Engineer: The target is a peptidyl-prolyl cis-trans isomerase: MEITQTTIEVIKPGDGVNFPSAGDIVTLHYIGTLTDGKVFDSTRDRNSPLTMRIGVGQVIIGLDNAILLMSLGARCRLEIPAHDAYGSRGAGTAIPPNAALIYDVELLGIKQ

The starting binder is a nanobody: QVQLVESGGGSVQAGGSLRLSCAASGSISSIYVMAWFRQAPGKGREGVAVIGGAVLLGDAVKGRFTISQDNAKNTLYLQMNSLKPEDTAMYYCAARDRGGGGGRFLSSDIYDYWGQGTQVTVSS

Predicted complex (target, then binder):
Amino acid sequence: MEITQTTIEVIKPGDGVNFPSAGDIVTLHYIGTLTDGKVFDSTRDRNSPLTMRIGVGQVIIGLDNAILLMSLGARCRLEIPAHDAYGSRGAGTAIPPNAALIYDVELLGIKQ
Amino acid sequence: QVQLVESGGGSVQAGGSLRLSCAASGSISSIYVMAWFRQAPGKGREGVAVIGGAVLLGDAVKGRFTISQDNAKNTLYLQMNSLKPEDTAMYYCAARDRGGGGGRFLSSDIYDYWGQGTQVTVSS
């Protein structure tokens, strides 16, 4: 019920060797949902992976922190409390105040 | 240098709960991740739980154990619920003071600092 820390559940293990560092460029697929299952964003629905710099605040804190602990090729379910996401403010109409988020994230690439 | 001291181990019947503590002292501002490991007799050290910016749990303890920390007290906790006889082991606190993406965070190889351990015994 209450998610108090960002947690990582491994769905598919990665290579266990190649981990991103803060500042690296990562390529991801993800599906983001609210705790009731409502999808608010999905790279898989648009078949277009996200490329971004990890660990520097370009995404919510929960994603930044969790992806730094994933190895290349891993697919993980992340449970992200609101304080590691959009907090009491929420985001637009899709993410209400104080919402915990669930991500299914696959780490497809790391480029230093 | 970092010193780690575990406490809270003991004997409990199956289905019971225990809470382990690990007090950290010394050069603790440089710690990147902390973890709990366990070692049953005749086995290697098994990663139980890792905490850094996020939490990673070993498969054997998901849904039963919770890792947390109190930064004001420099203390790491492992809440162990629904204990089973196979959880019987010496439990160790570990810390790594380097970042940089290296690592098998559930593998003991990457951890530089270790406590002396606290015994957990779960009877059927």

Where do they meet?

Analyst: All structures and binding outcomes here are computed, not measured. Numbering runs sequentially along each chain, with no antibody scheme. In the binder's CDR2 loop, Val55 forms backbone hydrogen bonds with target Thr6 and Ile8, while Gly53 and Ala54 meet a target helix at Asn65. In CDR3, Arg104 rests against target Gly16, and Phe105 against target Phe19 and Leu69.

Engineer: Take asparagine in place of the binder's Gly52, which has no steady target contact. Does that bind better or worse than the start?

Analyst: Far better, as predicted, and it becomes the best design so far. Asn52 hydrogen-bonds to the backbone of target Asn65 and lies against that residue and Leu69. Binder Gly53 loses its bond to Asn65, while framework Ile67 gains one to target Gln5. The new side chain probably anchors CDR2 to the helix.

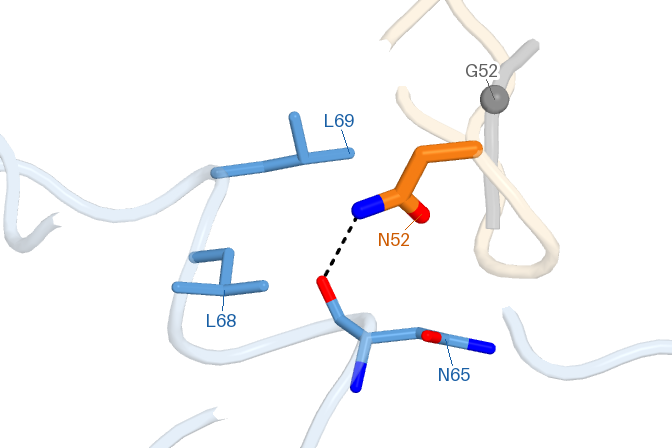
Asparagine (orange) in place of Gly52 (gray), with target Asn65, Leu68 and Leu69 in blue. These views use one predicted model apiece and draw its polar contacts as dashes; a bond that most other predictions lack is treated as absent in the text.

Engineer: Building on that, does tyrosine in place of Phe105, the binder's contact with target Phe19 and Leu69, improve binding?

Analyst: Yes, predicted binding improves greatly, and the mutation is carried forward. Tyr105 touches the same two residues, so the contacts don't explain the gain. Its hydroxyl may suit a partly exposed edge of this hydrophobic patch.

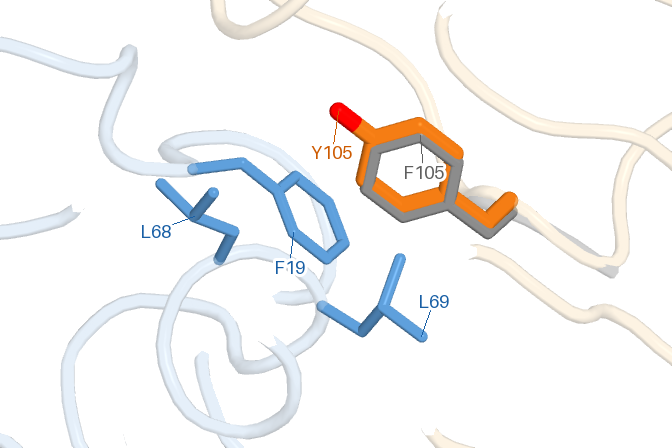
Tyrosine in place of Phe105, with target Phe19, Leu68 and Leu69.

Engineer: On that same patch, is isoleucine in place of Tyr105 an improvement?

Analyst: No, it's predicted to be a large step backward. Isoleucine still reaches target Phe19 and Leu69, though binder contacts with target Ile8 and Ser21 lapse elsewhere. A broad aromatic ring probably covers the patch better than a short, branched chain.

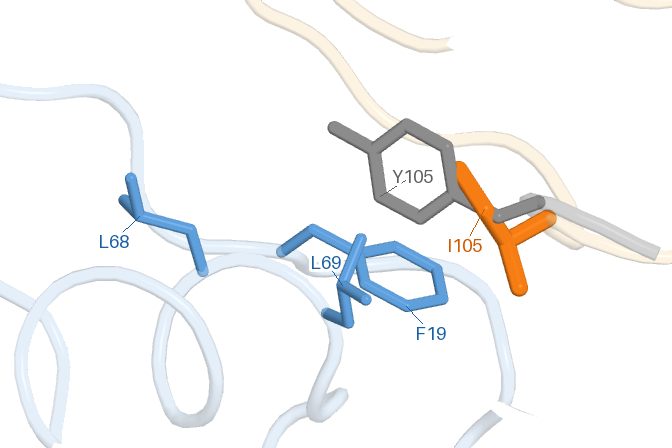
Isoleucine in place of Tyr105, with target Phe19, Leu68 and Leu69.

Engineer: Binder Arg104 now lies against target Gly16 and Phe19. Is the variant with glutamine in its place predicted to be the better binder?

Analyst: No, it's predicted comparable, so arginine stays. Glutamine keeps both contacts, suggesting that the positive charge matters little here.

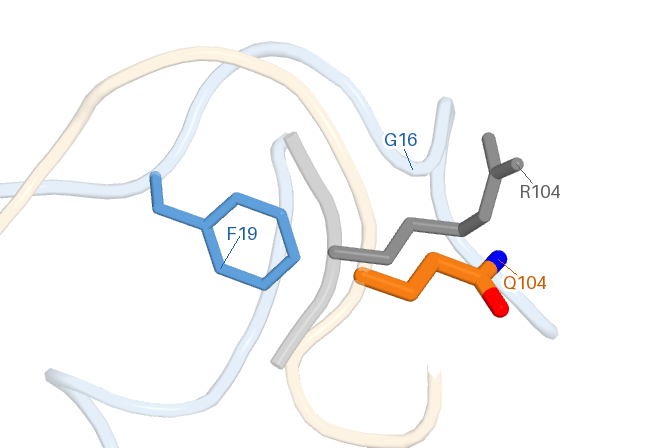
Glutamine in place of Arg104, with target Gly16 and Phe19.

Engineer: Would the binder do less well with isoleucine in place of Leu56, which touches target Ile8?

Analyst: Yes, it's expected to bind far less well. The Ile8 contact survives, but binder Asn52 loses its hold on target Asn65, and binder Val50 leaves target Leu69. Branching closer to the backbone may shift CDR2 against the helix.

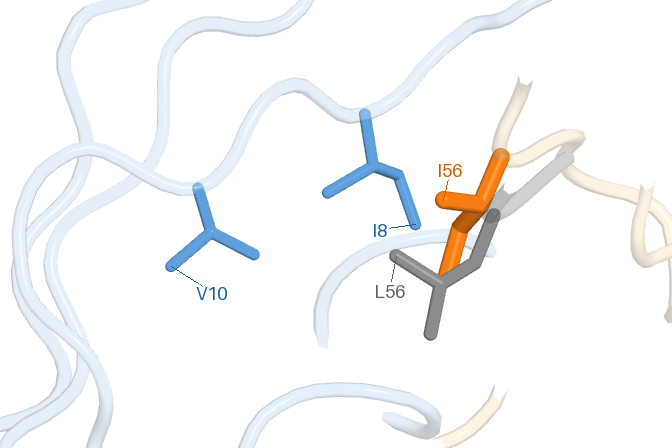
Isoleucine in place of Leu56, with target Ile8 and Val10.

Engineer: Would leucine in place of Val50, which sits against target Leu69, hurt the binder's grip?

Analyst: Yes, modelled binding weakens sharply. Leu50 still meets Leu69, and binder Val55 gains contact with target Thr7, so the contacts show no clear cause. The larger side chain may fit awkwardly.

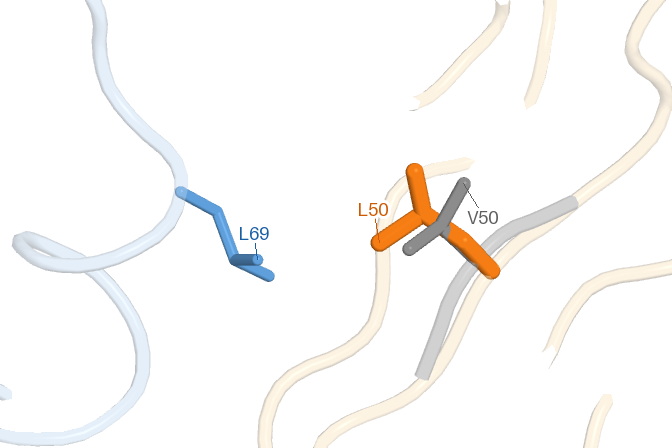
Leucine in place of Val50, with target Leu69.

Engineer: Consider isoleucine in place of Arg104, the binder's contact with target Gly16 and Phe19. Better or worse than the best design so far?

Analyst: Much worse; predicted binding drops. Isoleucine keeps Gly16 but misses Phe19, and binder Val50 and Gly100 lose contacts too. Since glutamine is tolerated, the position seems to need reach and flexibility.

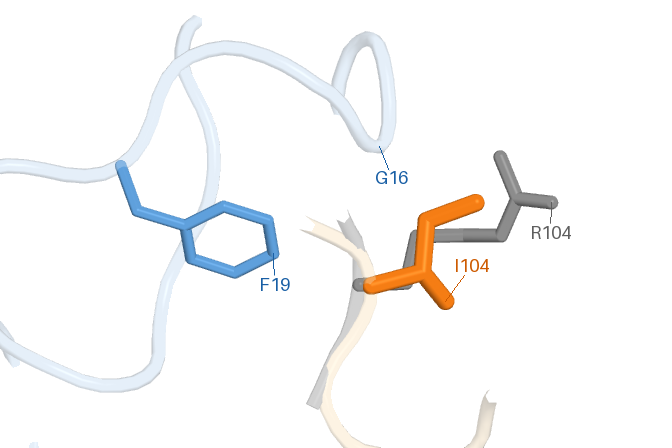
Isoleucine in place of Arg104, with target Gly16 and Phe19.

Engineer: Binder Gly102 only grazes target Val17. Does methionine in its place improve binding?

Analyst: No, computed binding declines. Methionine does settle against Val17, but that may not repay the loss of glycine's backbone freedom.

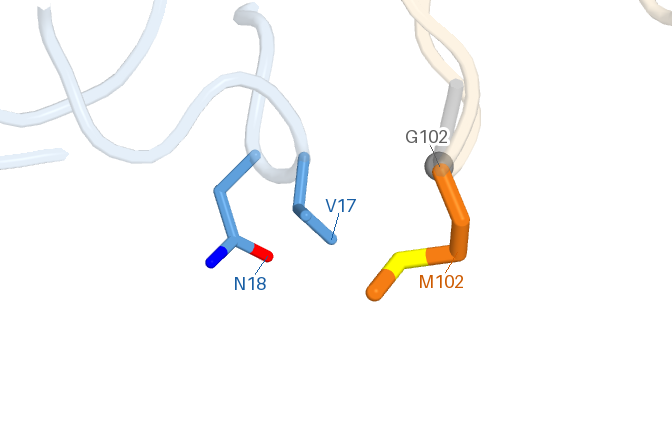
Methionine in place of Gly102, with target Val17 and Asn18.

Engineer: Binder Ala54 sits among target Thr6, Ile8, Asn65 and Ala66. Is valine in its place an improvement?

Analyst: No, the prediction is a major step backward. The variant can't be placed reliably on the target, so its contacts are unknown. The space between strand and helix is plausibly too tight for two more methyl groups.

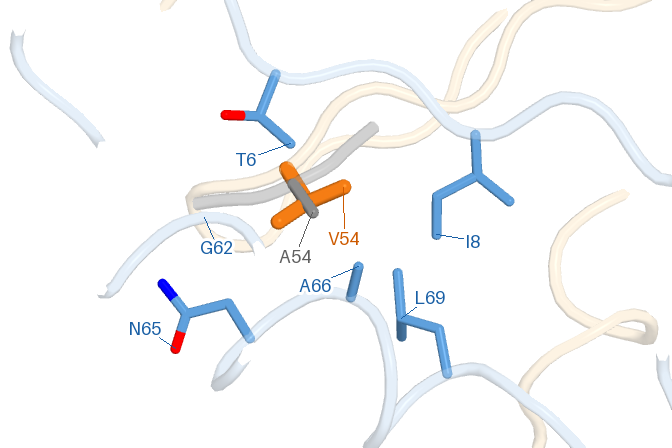
Valine in place of Ala54, with target residues including Thr6, Ile8, Asn65 and Ala66.

Engineer: Does tyrosine in place of Asn52, which holds target Asn65 and Leu69, make the better binder?

Analyst: No, it's predicted far worse. Tyrosine touches Leu69 but gives up Asn65, hydrogen bond included, and binder Val50 and Gly100 lose contacts. A bulky ring apparently can't stand in for the compact amide.

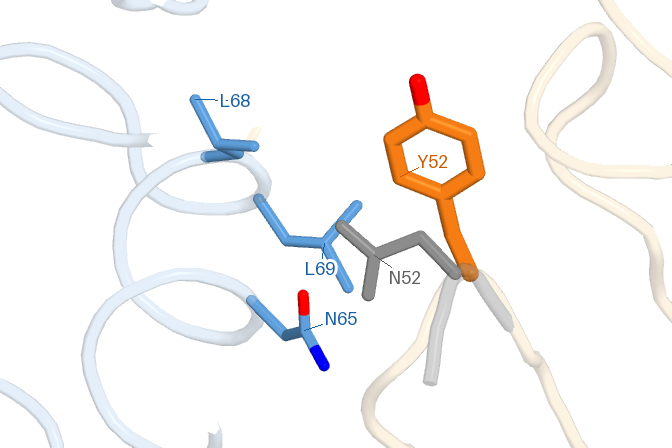
Tyrosine in place of Asn52, with target Asn65, Leu68 and Leu69.

Engineer: In CDR1, Tyr32 brushes target Pro20, Ser21, Ala22 and Leu68. Would a variant with serine in its place bind less well?

Analyst: No, it's expected to bind about as well, and tyrosine stays. Serine makes no steady contact. The hydrogen bond to target Ser21 passes from binder Gly100 to Gly102, and binder Ala54 leaves target Ile8. The ring seems to contribute little.

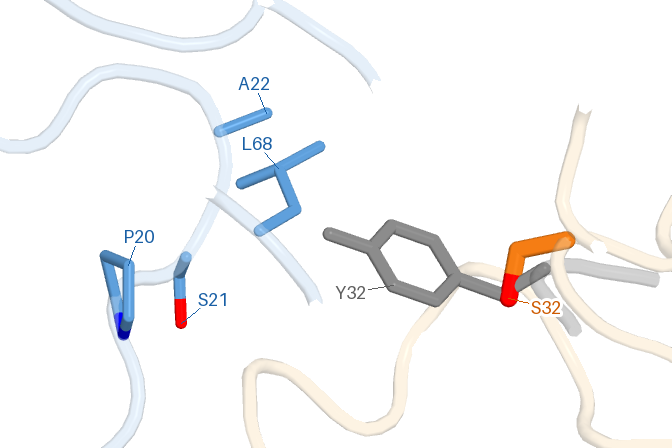
Serine in place of Tyr32, with target Pro20, Ser21, Ala22 and Leu68.

Engineer: Would proline in place of that lightly touching Tyr32 hurt the grip?

Analyst: No, predicted binding holds steady, and the mutation isn't kept. Proline has no lasting contact itself, but CDR3 gains hydrogen bonds to the target backbone at Gly16, Pro20 and Ala22. Some binder contacts with target Ile8, Phe19 and Ser21 go, so gains and losses may cancel.

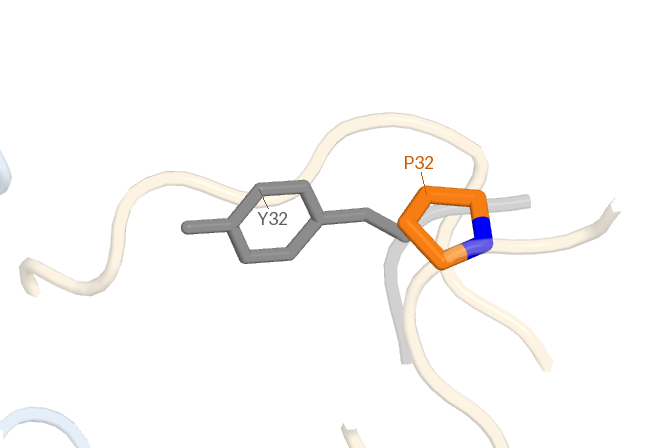
Proline in place of Tyr32, with the old binder laid onto the new pose and no target residue near enough to draw.

Engineer: Next is leucine in place of binder Gly103, which skims target Gly16, Val17 and Phe19. Better or worse?

Analyst: Worse; predicted binding drops steeply. Leucine only grazes Phe19, and binder Ala54 leaves target Ile8. The loop may need a shape that glycine adopts more easily.

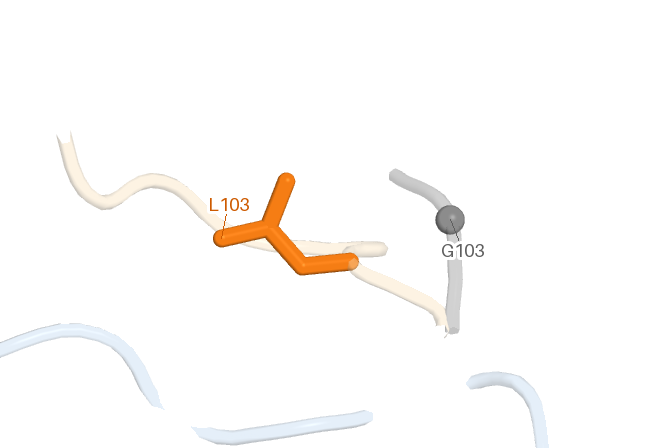
Leucine in place of Gly103, with the old binder laid onto the new pose and no target residue near enough to draw.

Engineer: Does arginine in place of the same Gly103, with its faint contacts, improve binding?

Analyst: No, computed binding falls a long way. Arginine finds no steady partner. With both a hydrophobic and a charged replacement faring badly, the likely cost is losing glycine itself.

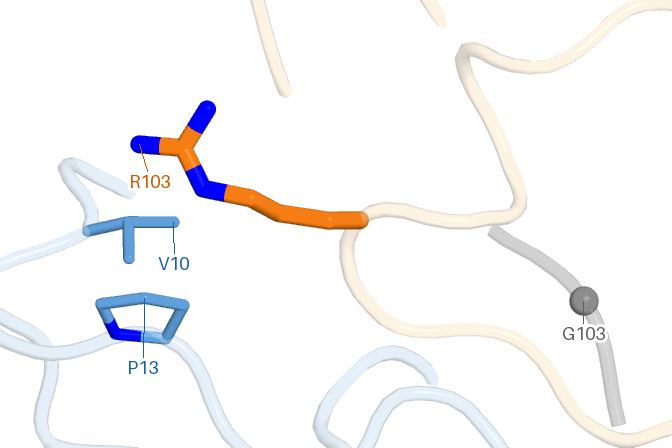
Arginine in place of Gly103, with target Val10 and Pro13 and the old binder laid onto the new pose.

Engineer: Binder Gly101 lightly touches target Val17 and Phe19. Is arginine in its place an improvement?

Analyst: Yes, a predicted improvement, and this becomes the best design so far. Arg101 forms a salt bridge with target Asp24 and rests on target Gln112. The bond to target Ser21 moves from binder Gly100 to Gly102, and binder Ala54 leaves target Ile8. Those shifts also occur in the Ser32 variant without benefit, so arginine's own contacts are the likelier cause.

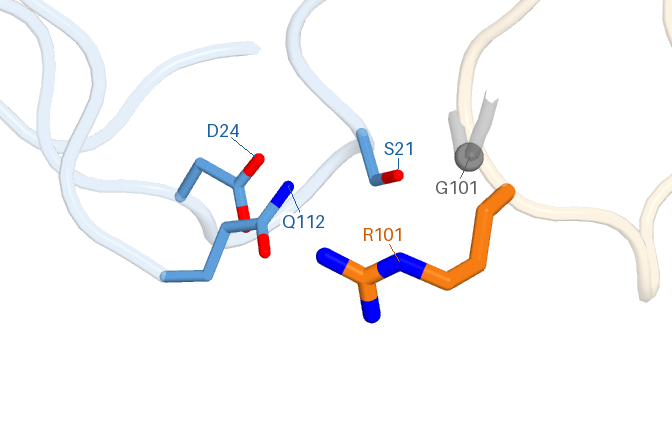
Arginine in place of Gly101, with target Ser21, Asp24 and Gln112 and the old binder laid onto the new pose.

Engineer: Binder Asn52 now bonds to target Asn65 through both backbone and side chain, and touches Leu69. Is phenylalanine in its place predicted to be better?

Analyst: No, it's predicted much worse. The ring lies on target Leu68 and Leu69, but both hydrogen bonds vanish. As with tyrosine, hydrophobic contact seems a poor trade for them.

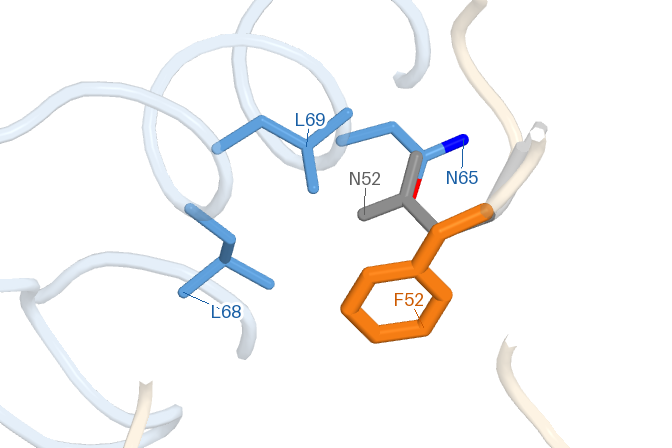
Phenylalanine in place of Asn52, with target Asn65, Leu68 and Leu69.

Engineer: With Arg101 present, would the binder do less well with isoleucine in place of Leu56, its contact with target Ile8?

Analyst: Yes, again it's expected to bind far less well. Ile56 reaches target Ile8 and Leu69, and binder Ala54 regains Ile8, but binder Asn52 loses its side-chain hydrogen bond and its packing. Asn52 is disturbed in both Ile56 variants, which suggests an indirect cost.

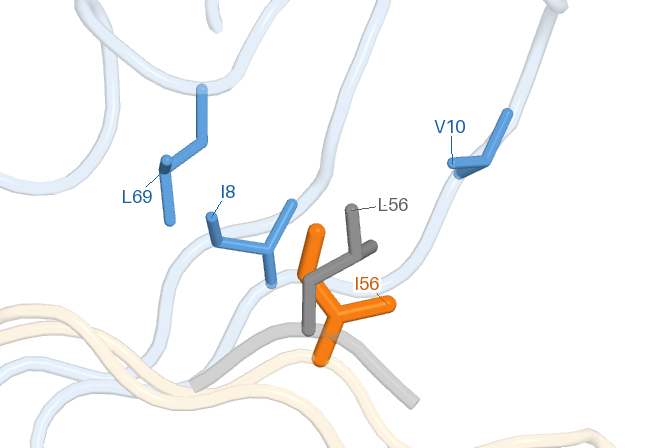
Isoleucine in place of Leu56, with target Ile8, Val10 and Leu69.

Engineer: Binder Gly53 has only glancing contact with target Thr6, Asn65 and Asp84. Would phenylalanine in its place hurt the grip?

Analyst: Yes, modelled binding weakens greatly. Phenylalanine merely brushes Thr6 and Asn65, which explains little. This turn of CDR2 may depend on glycine's flexibility.

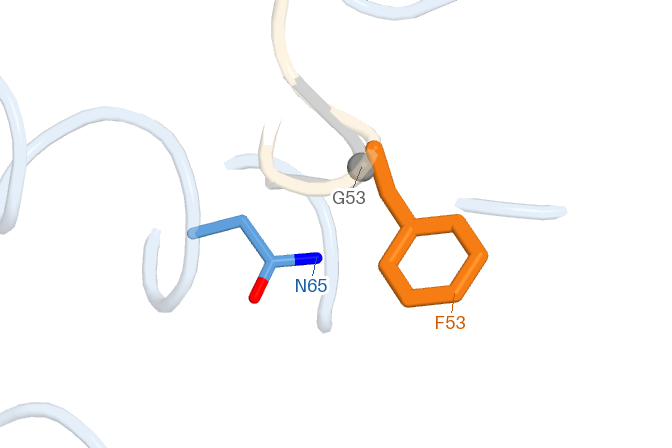
Phenylalanine in place of Gly53, with target Asn65.

Engineer: What about aspartate in place of Asn52, the binder's link to target Asn65 and Leu69? Better or worse?

Analyst: Worse; predicted binding drops, though less than with the rings. Aspartate keeps the packing and the bond from its own backbone, but loses the side-chain bond to the backbone of Asn65. It has asparagine's shape without the amide NH2, which points to hydrogen-bond donation as the missing piece, though its charge may also cost something.

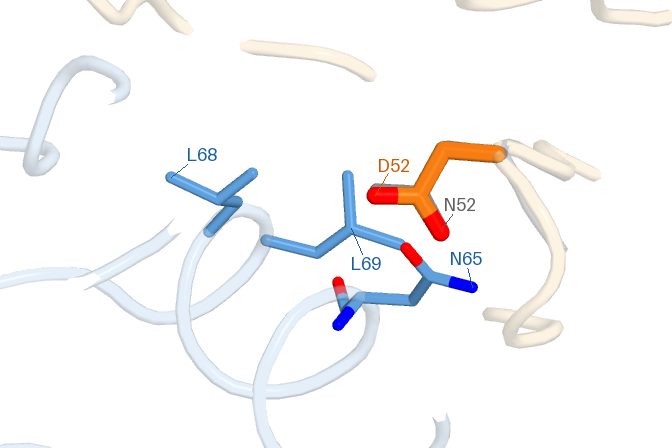
Aspartate in place of Asn52, with target Asn65, Leu68 and Leu69.

Engineer: Which design comes out best overall?

Analyst: The one with asparagine in place of Gly52, arginine in place of Gly101 and tyrosine in place of Phe105. It's predicted to bind far better than the start, with a confidently modelled interface. Its sequence is: QVQLVESGGGSVQAGGSLRLSCAASGSISSIYVMAWFRQAPGKGREGVAVINGAVLLGDAVKGRFTISQDNAKNTLYLQMNSLKPEDTAMYYCAARDRGGRGGRYLSSDIYDYWGQGTQVTVSS

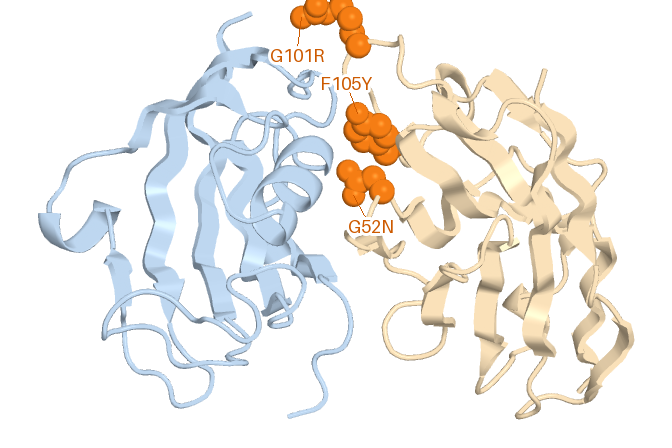
The final complex, with the target pale blue, the binder pale orange and the side chains of Asn52, Arg101 and Tyr105 as orange spheres.

Engineer: So what does this target want from a binder?

Analyst: The predictions favor a closely fitted CDR2. Binder Val55 pairs its backbone with target Thr6 and Ile8, and position 52 does best with a compact hydrogen-bond donor, asparagine, for the backbone of target Asn65. Around them, the binder's Val50, Gly53, Ala54 and Leu56 are each preferred to the larger or differently branched alternative tried.

In CDR3, they favor an aromatic ring at 105, preferably tyrosine, over target Phe19 and Leu69, a long, flexible side chain at 104, and arginine at 101 to pair with target Asp24. Binder position 32 is tolerant. They argue against rings or a negative charge at 52, isoleucine at 56, 104 or 105, and large side chains in place of the binder's Gly102 or Gly103.